Q: The target is a polyprenyl synthetase family protein from an Anaerolineae bacterium, and the binder is a 70-residue minibinder.

Target: MNTAQSLEAVEQAMYQAIDSDVSVLRDASSHILQAGGKRIRPRLVLLACEAAGGKDLARVIPVAAAVELVHTASVVHDDINDHGVMRRGRPSVNSIWGRTFALLTGDFLFTCVYSLMAPYKDLNIILSDETTA

Starting design: QDIIEVVFILAILLDKLIDALERRDDDDDDDEDGDRVIKMLIDEAVDLLSKYGGGAEKFVKDLFKLIRNN

This is the structural model for those sequences.
Amino acid sequence: MNTAQSLEAVEQAMYQAIDSDVSVLRDASSHILQAGGKRIRPRLVLLACEAAGGKDLARVIPVAAAVELVHTASVVHDDINDHGVMRRGRPSVNSIWGRTFALLTGDFLFTCVYSLMAPYKDLNIILSDETTA
Amino acid sequence: QDIIEVVFILAILLDKLIDALERRDDDDDDDEDGDRVIKMLIDEAVDLLSKYGGGAEKFVKDLFKLIRNN
């Protein structure tokens, strides 16, 4: 995959991860992702893969998606704590859906991160061992 | 899987680097501590790549190109 194809795959992975049966969580998550951003963090993951000698960027697409979703969740929680009503020229999640649901959306995004990382057996086992106890 | 683990660790270091750079842009104060953190994070990423056998010079060049374009 080239860089442009990899970034498109990251977008698809993020939207697949947030595709919940609970439509309001999906809609709130989509609202944040649609606000855009430079996607610097996915680009960093791809750069790190190349620097480490990796030729197949497809292997790190879930990592790139996960890192962006962690950032997105942090933004949602920061806007709640800071009473932010605008984010990149759009209403914040807490201003549209209220504080309680914005909190749930941020927490939902973190659960999406674990889902994206699940295929990495050894790394995911290390990161999530405490969840099965 | 060595490469996935290295990429994950690098991604964490570089995410902290981006956060530090974003604070620099919004900060009205001179911040020598912020500059020290940025240098330390770059040095740690370079050290990790060197131990893994990766190309540290190309990495730094590509990293700064990415930051400049964003």

How does this design sit?

A: Its first helix lays I3, I4, V7, F8, L10, L14 and I18 along a largely nonpolar, helical surface, while D15 and D19 form salt bridges with target R41. Binder L49 in helix 2, F59, D62 and L66 in helix 3, and loop residues Y52 and N70 add to the interface. Structures and outcomes alike are computed, not measured: each verdict reflects how a prediction rates the interface.

Q: Each round alters the parent, the best design so far. What does L49->M do?

A: Computed binding goes down sharply. L49 rests against target A51 and A52, and with methionine the binder cannot be reliably placed. Branched leucine may fit those small alanines better than a longer, flexible chain.

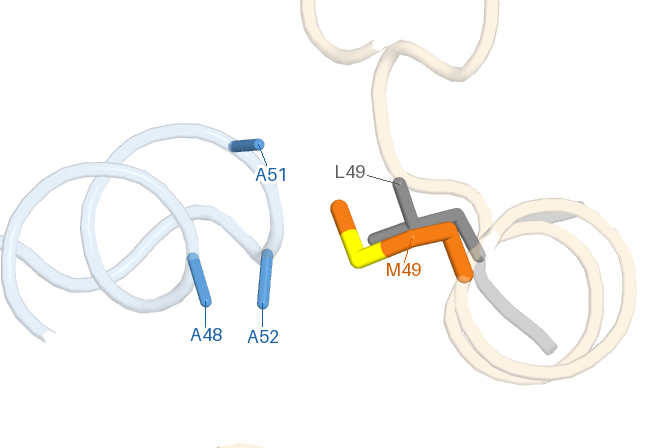
L49->M beside target A48, A51 and A52, with the old side chain gray, the new one orange and target residues blue. The close-ups each come from a single predicted structure, whose polar contacts are dashed; the description keeps to bonds found in a majority of the models.

Q: And L66->R?

A: It scores far below the parent. L66 lies against target R43 and L44, so arginine plausibly brings like charges together, though no trustworthy complex emerges to confirm that.

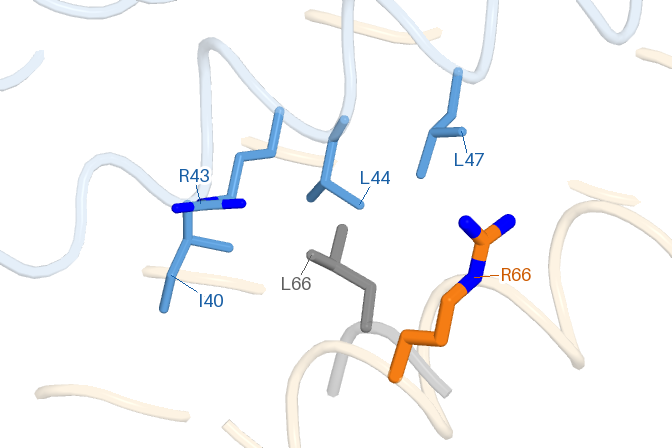
L66->R with target I40, R43, L44 and L47.

Q: What about L63->M, also in helix 3?

A: Computed binding is essentially unchanged, so the parent stays. Leucine only grazes target L44 and L47, while methionine settles against L44. Binder F59 gains target A48 and binder I18 loses target I40, perhaps an even trade.

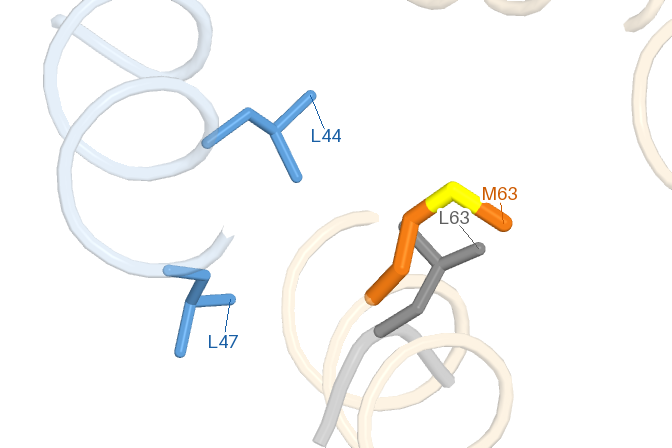
L63->M near target L44 and L47.

Q: How do I4->M, V7->F and L10->Y fare together?

A: They are predicted to diminish binding greatly. In the parent, I4 meets target R59 and Y120, V7 meets A48, C49 and V60, and L10 meets A48. The variant has no dependable placement. Added bulk may crowd helix 1 off the surface, but no single substitution can be blamed.

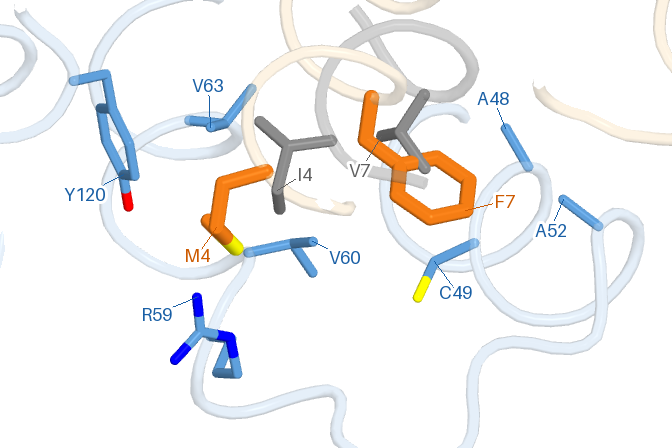
V7->F and I4->M among target residues including C49, R59, V60 and Y120.

Q: What happens with I18->V?

A: This is expected to be a stronger binder, and it becomes the parent. Valine, one carbon smaller, keeps target I40 and R41 but gives up L44. The contacts alone don't explain the gain.

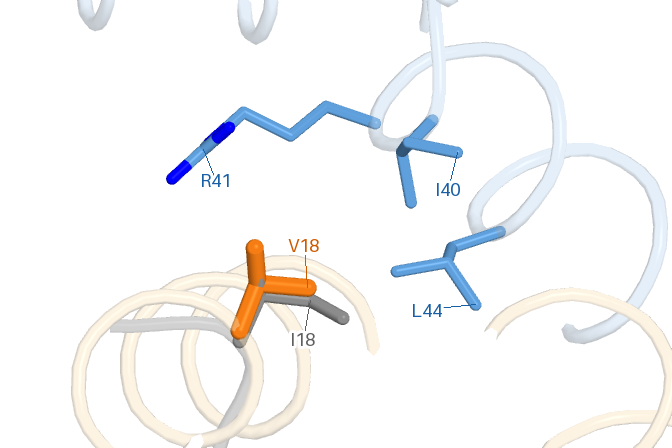
I18->V with target I40, R41 and L44.

Q: And V7->P, L14->I and E22->D in one round?

A: Computed binding falls steeply. Beforehand, V7 sits in its nonpolar patch, L14 touches target L44, and E22 brushes target R41; afterwards, the binder's position is uncertain. Proline tends to disrupt helices, making it a suspect, but its effect isn't isolated.

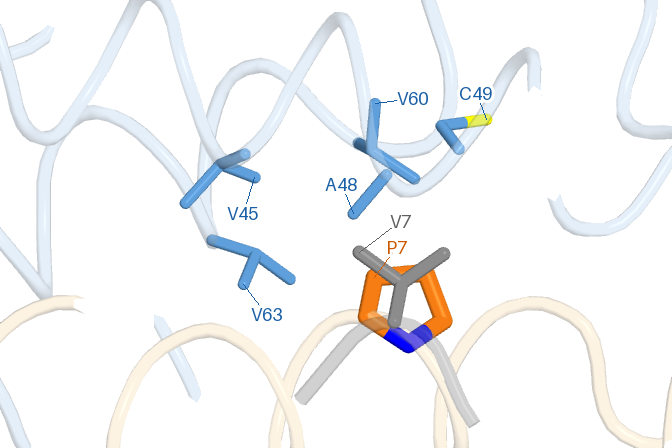
V7->P near target V45, A48, C49, V60 and V63.

Q: What does Y52->N do in the binder's loop?

A: It scores level with the parent and isn't kept. Tyrosine by now only skims target A52, and asparagine makes no lasting contact, while binder I3 picks up target G54. The ring seems to contribute little.

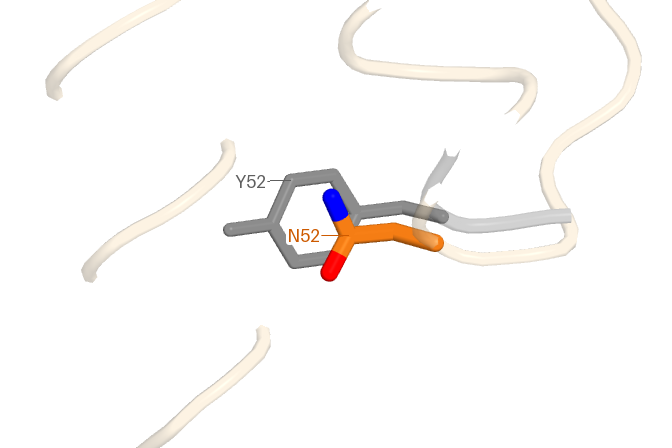
Y52->N, with no target residue close enough to draw.

Q: How about I4->F?

A: It is expected to be a much weaker binder. Isoleucine fits against target R59 and Y120, whereas the phenylalanine variant finds no convincing arrangement. A rigid ring may be too large there.

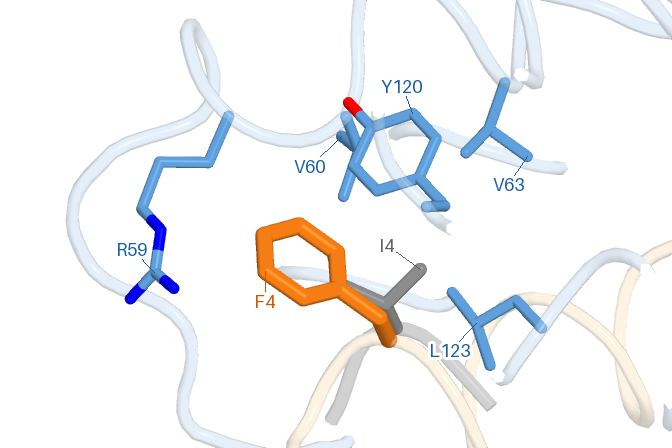
I4->F with target R59, V60, V63, Y120 and L123.

Q: And D15->H?

A: Computed binding goes up sharply, making this the parent. Aspartate's salt bridge with target R41 becomes a hydrogen bond, and histidine also reaches target V67, V70 and H71. Its polar ring probably helps by serving the arginine while covering more surface. Elsewhere, binder E22 gains a salt bridge with R41, binder D2 loses one with target R59, and binder I3 and F59 gain target G54 and A48, respectively.

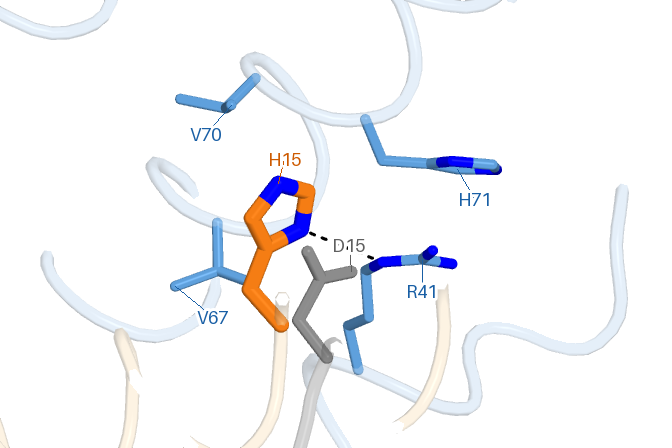
D15->H beside target R41, V67, V70 and H71.

Q: What comes of H15->D, D30->S and F59->Y?

A: The trio scores far below the parent, with no reliable bound structure. It removes the histidine and adds a hydroxyl to F59, which faces nonpolar target L47, A48 and A51. Loop residue D30 has no stable contact to lose. The reversal at 15 probably hurts, but the other shares are unknown.

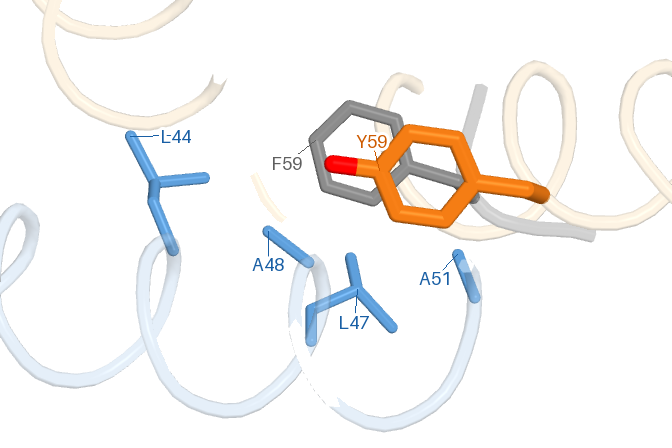
F59->Y with target L44, L47, A48 and A51.

Q: And V7->W, F8->I and N70->Q?

A: Together they are predicted to diminish binding severely. In the parent, V7 touches target C49 and V60, F8 touches M117 and L123, and N70 makes a backbone hydrogen bond with K38. The variant cannot be positioned with certainty. Tryptophan may overfill valine's site, though either companion could matter.

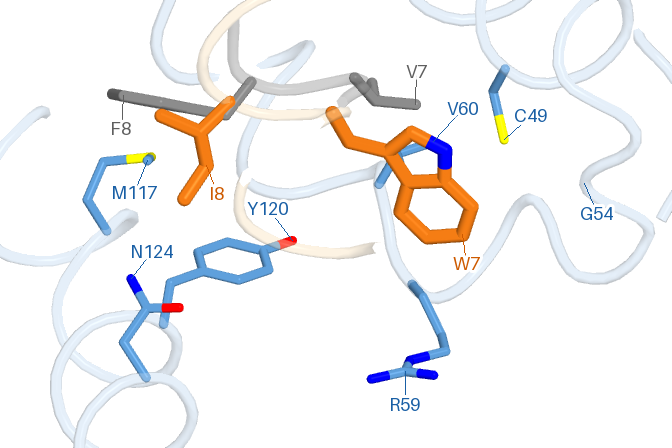
V7->W and F8->I among target residues including C49, V60, M117 and Y120.

Q: What does F59->S do alone?

A: Computed binding goes far down. Phenylalanine spans target L47, A48 and A51, but serine reaches only A51, and binder N70 lets go of target K38. New contacts from binder L63 and I67 apparently cannot replace the ring's broad nonpolar cover.

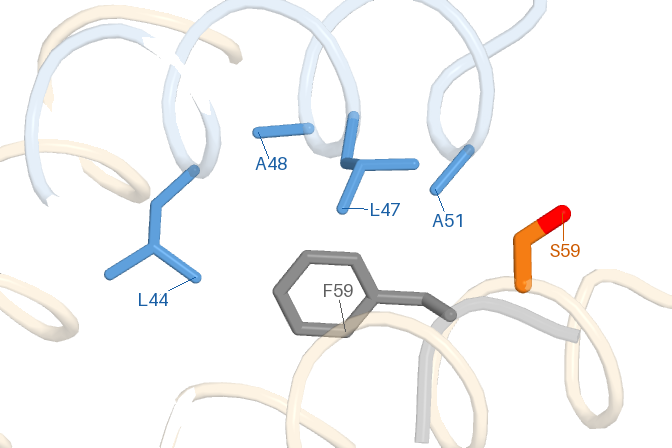
F59->S beside target L44, L47, A48 and A51.

Q: And L66->T?

A: Predicted binding holds about steady, and the parent keeps leucine. Threonine retains target R43 and L44 while losing I40. This position seems to tolerate a smaller, neutral side chain much better than the long, positive arginine.

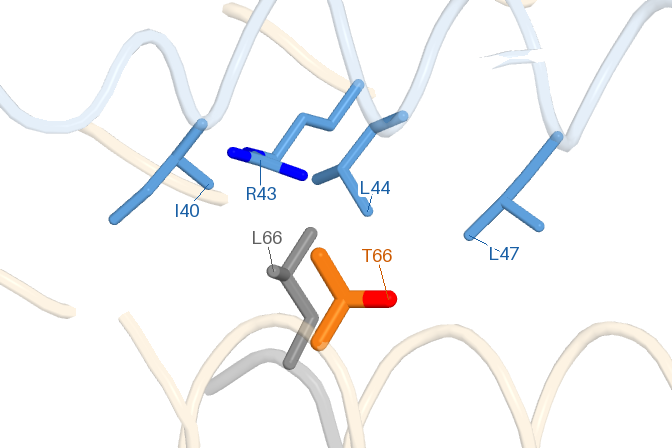
L66->T near target I40, R43, L44 and L47.

Q: What about H15->Q?

A: This is expected to be a far weaker binder. Glutamine keeps target V67 but loses V70, H71 and the hydrogen bond to R41. Binder F59 and L63 also slip from target A48 and L44, respectively. Polarity alone appears insufficient, suggesting that the ring's shape matters.

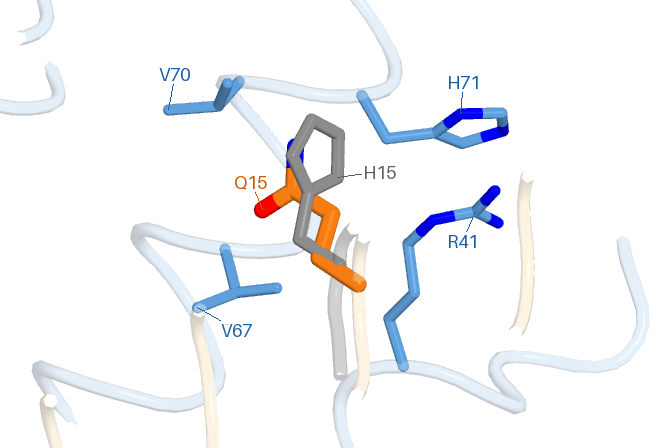
H15->Q with target R41, V67, V70 and H71.

Q: How do Q1->P, L14->I and Y52->N fare?

A: They are predicted to boost binding, and all carry forward. I14 keeps target L44 and adds V45. P1 loses glutamine's faint contact with target R59 and D122, while N52 only skims A51 and A52. Binder D2 regains its salt bridge with R59, and binder F59 trades target A51 for L44. Better nonpolar fit at 14 is plausible, but the credit belongs to the group.

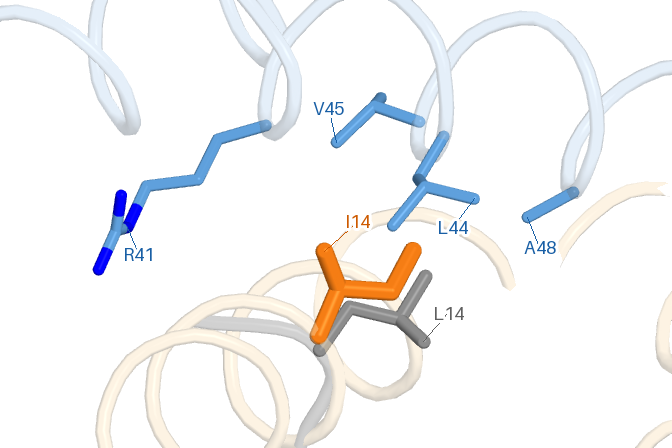
L14->I beside target R41, L44, V45 and A48.

Q: And I3->R, V6->Q and I14->V?

A: That combination scores far below the parent. R3 swaps isoleucine's contact with target A52 and G54 for a hydrogen bond to the A52 backbone. Position 6 still just grazes A52, and V14 keeps target L44 and V45. Binder F8 and A11 gain contacts, but the D2 salt bridge disappears, as do binder G55's backbone hydrogen bond with target A51 and F59's contact with L44. The binder may sit differently, though the cause isn't isolated.

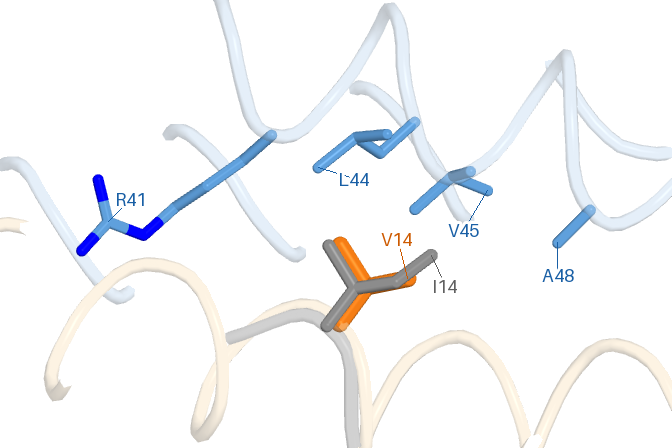
I14->V near target R41, L44, V45 and A48.

Q: Which design is best overall?

A: The one carrying Q1->P, L14->I, D15->H, I18->V and Y52->N, which is predicted to bind far better than the start.

Final design: PDIIEVVFILAILIHKLVDALERRDDDDDDDEDGDRVIKMLIDEAVDLLSKNGGGAEKFVKDLFKLIRNN

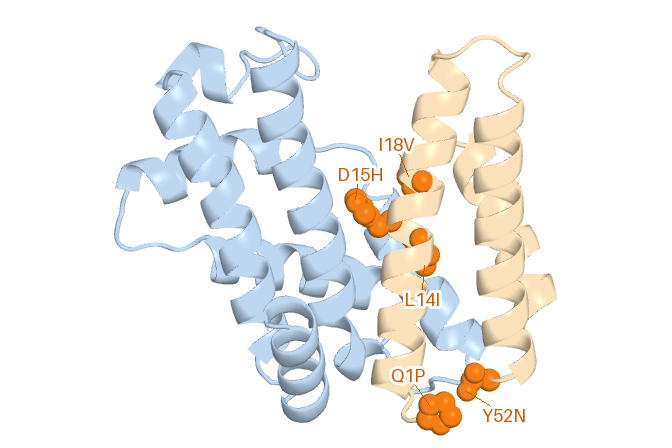
The whole final complex, with the target pale blue, the binder pale orange and side chains that differ from the start as orange spheres.

Q: So what does this target want from a binder?

A: The predictions favor a nonpolar face on helix 1, made mostly of branched side chains: I3 by target A52, I4 by R59 and Y120, V7 by C49 and V60, L10 by A48, I14 by L44 and V45, and V18 by I40. Binder F8 adds a ring against target M117, L123 and L127.

The clearest predicted gain is histidine at binder position 15, which hydrogen-bonds to target R41 while covering V70 and H71. Acidic binder residues D2 and E22 pair with target R59 and R41. On the other helices, the predictions favor leucine at 49 against target A51 and A52, phenylalanine at 59 across L44, L47 and A48, and leucine or threonine at 66.

They disfavor phenylalanine at 4, aspartate or glutamine at 15, methionine at 49, serine at 59 and arginine at 66. Aromatics or proline at 7 also look risky, although those appear only alongside other substitutions.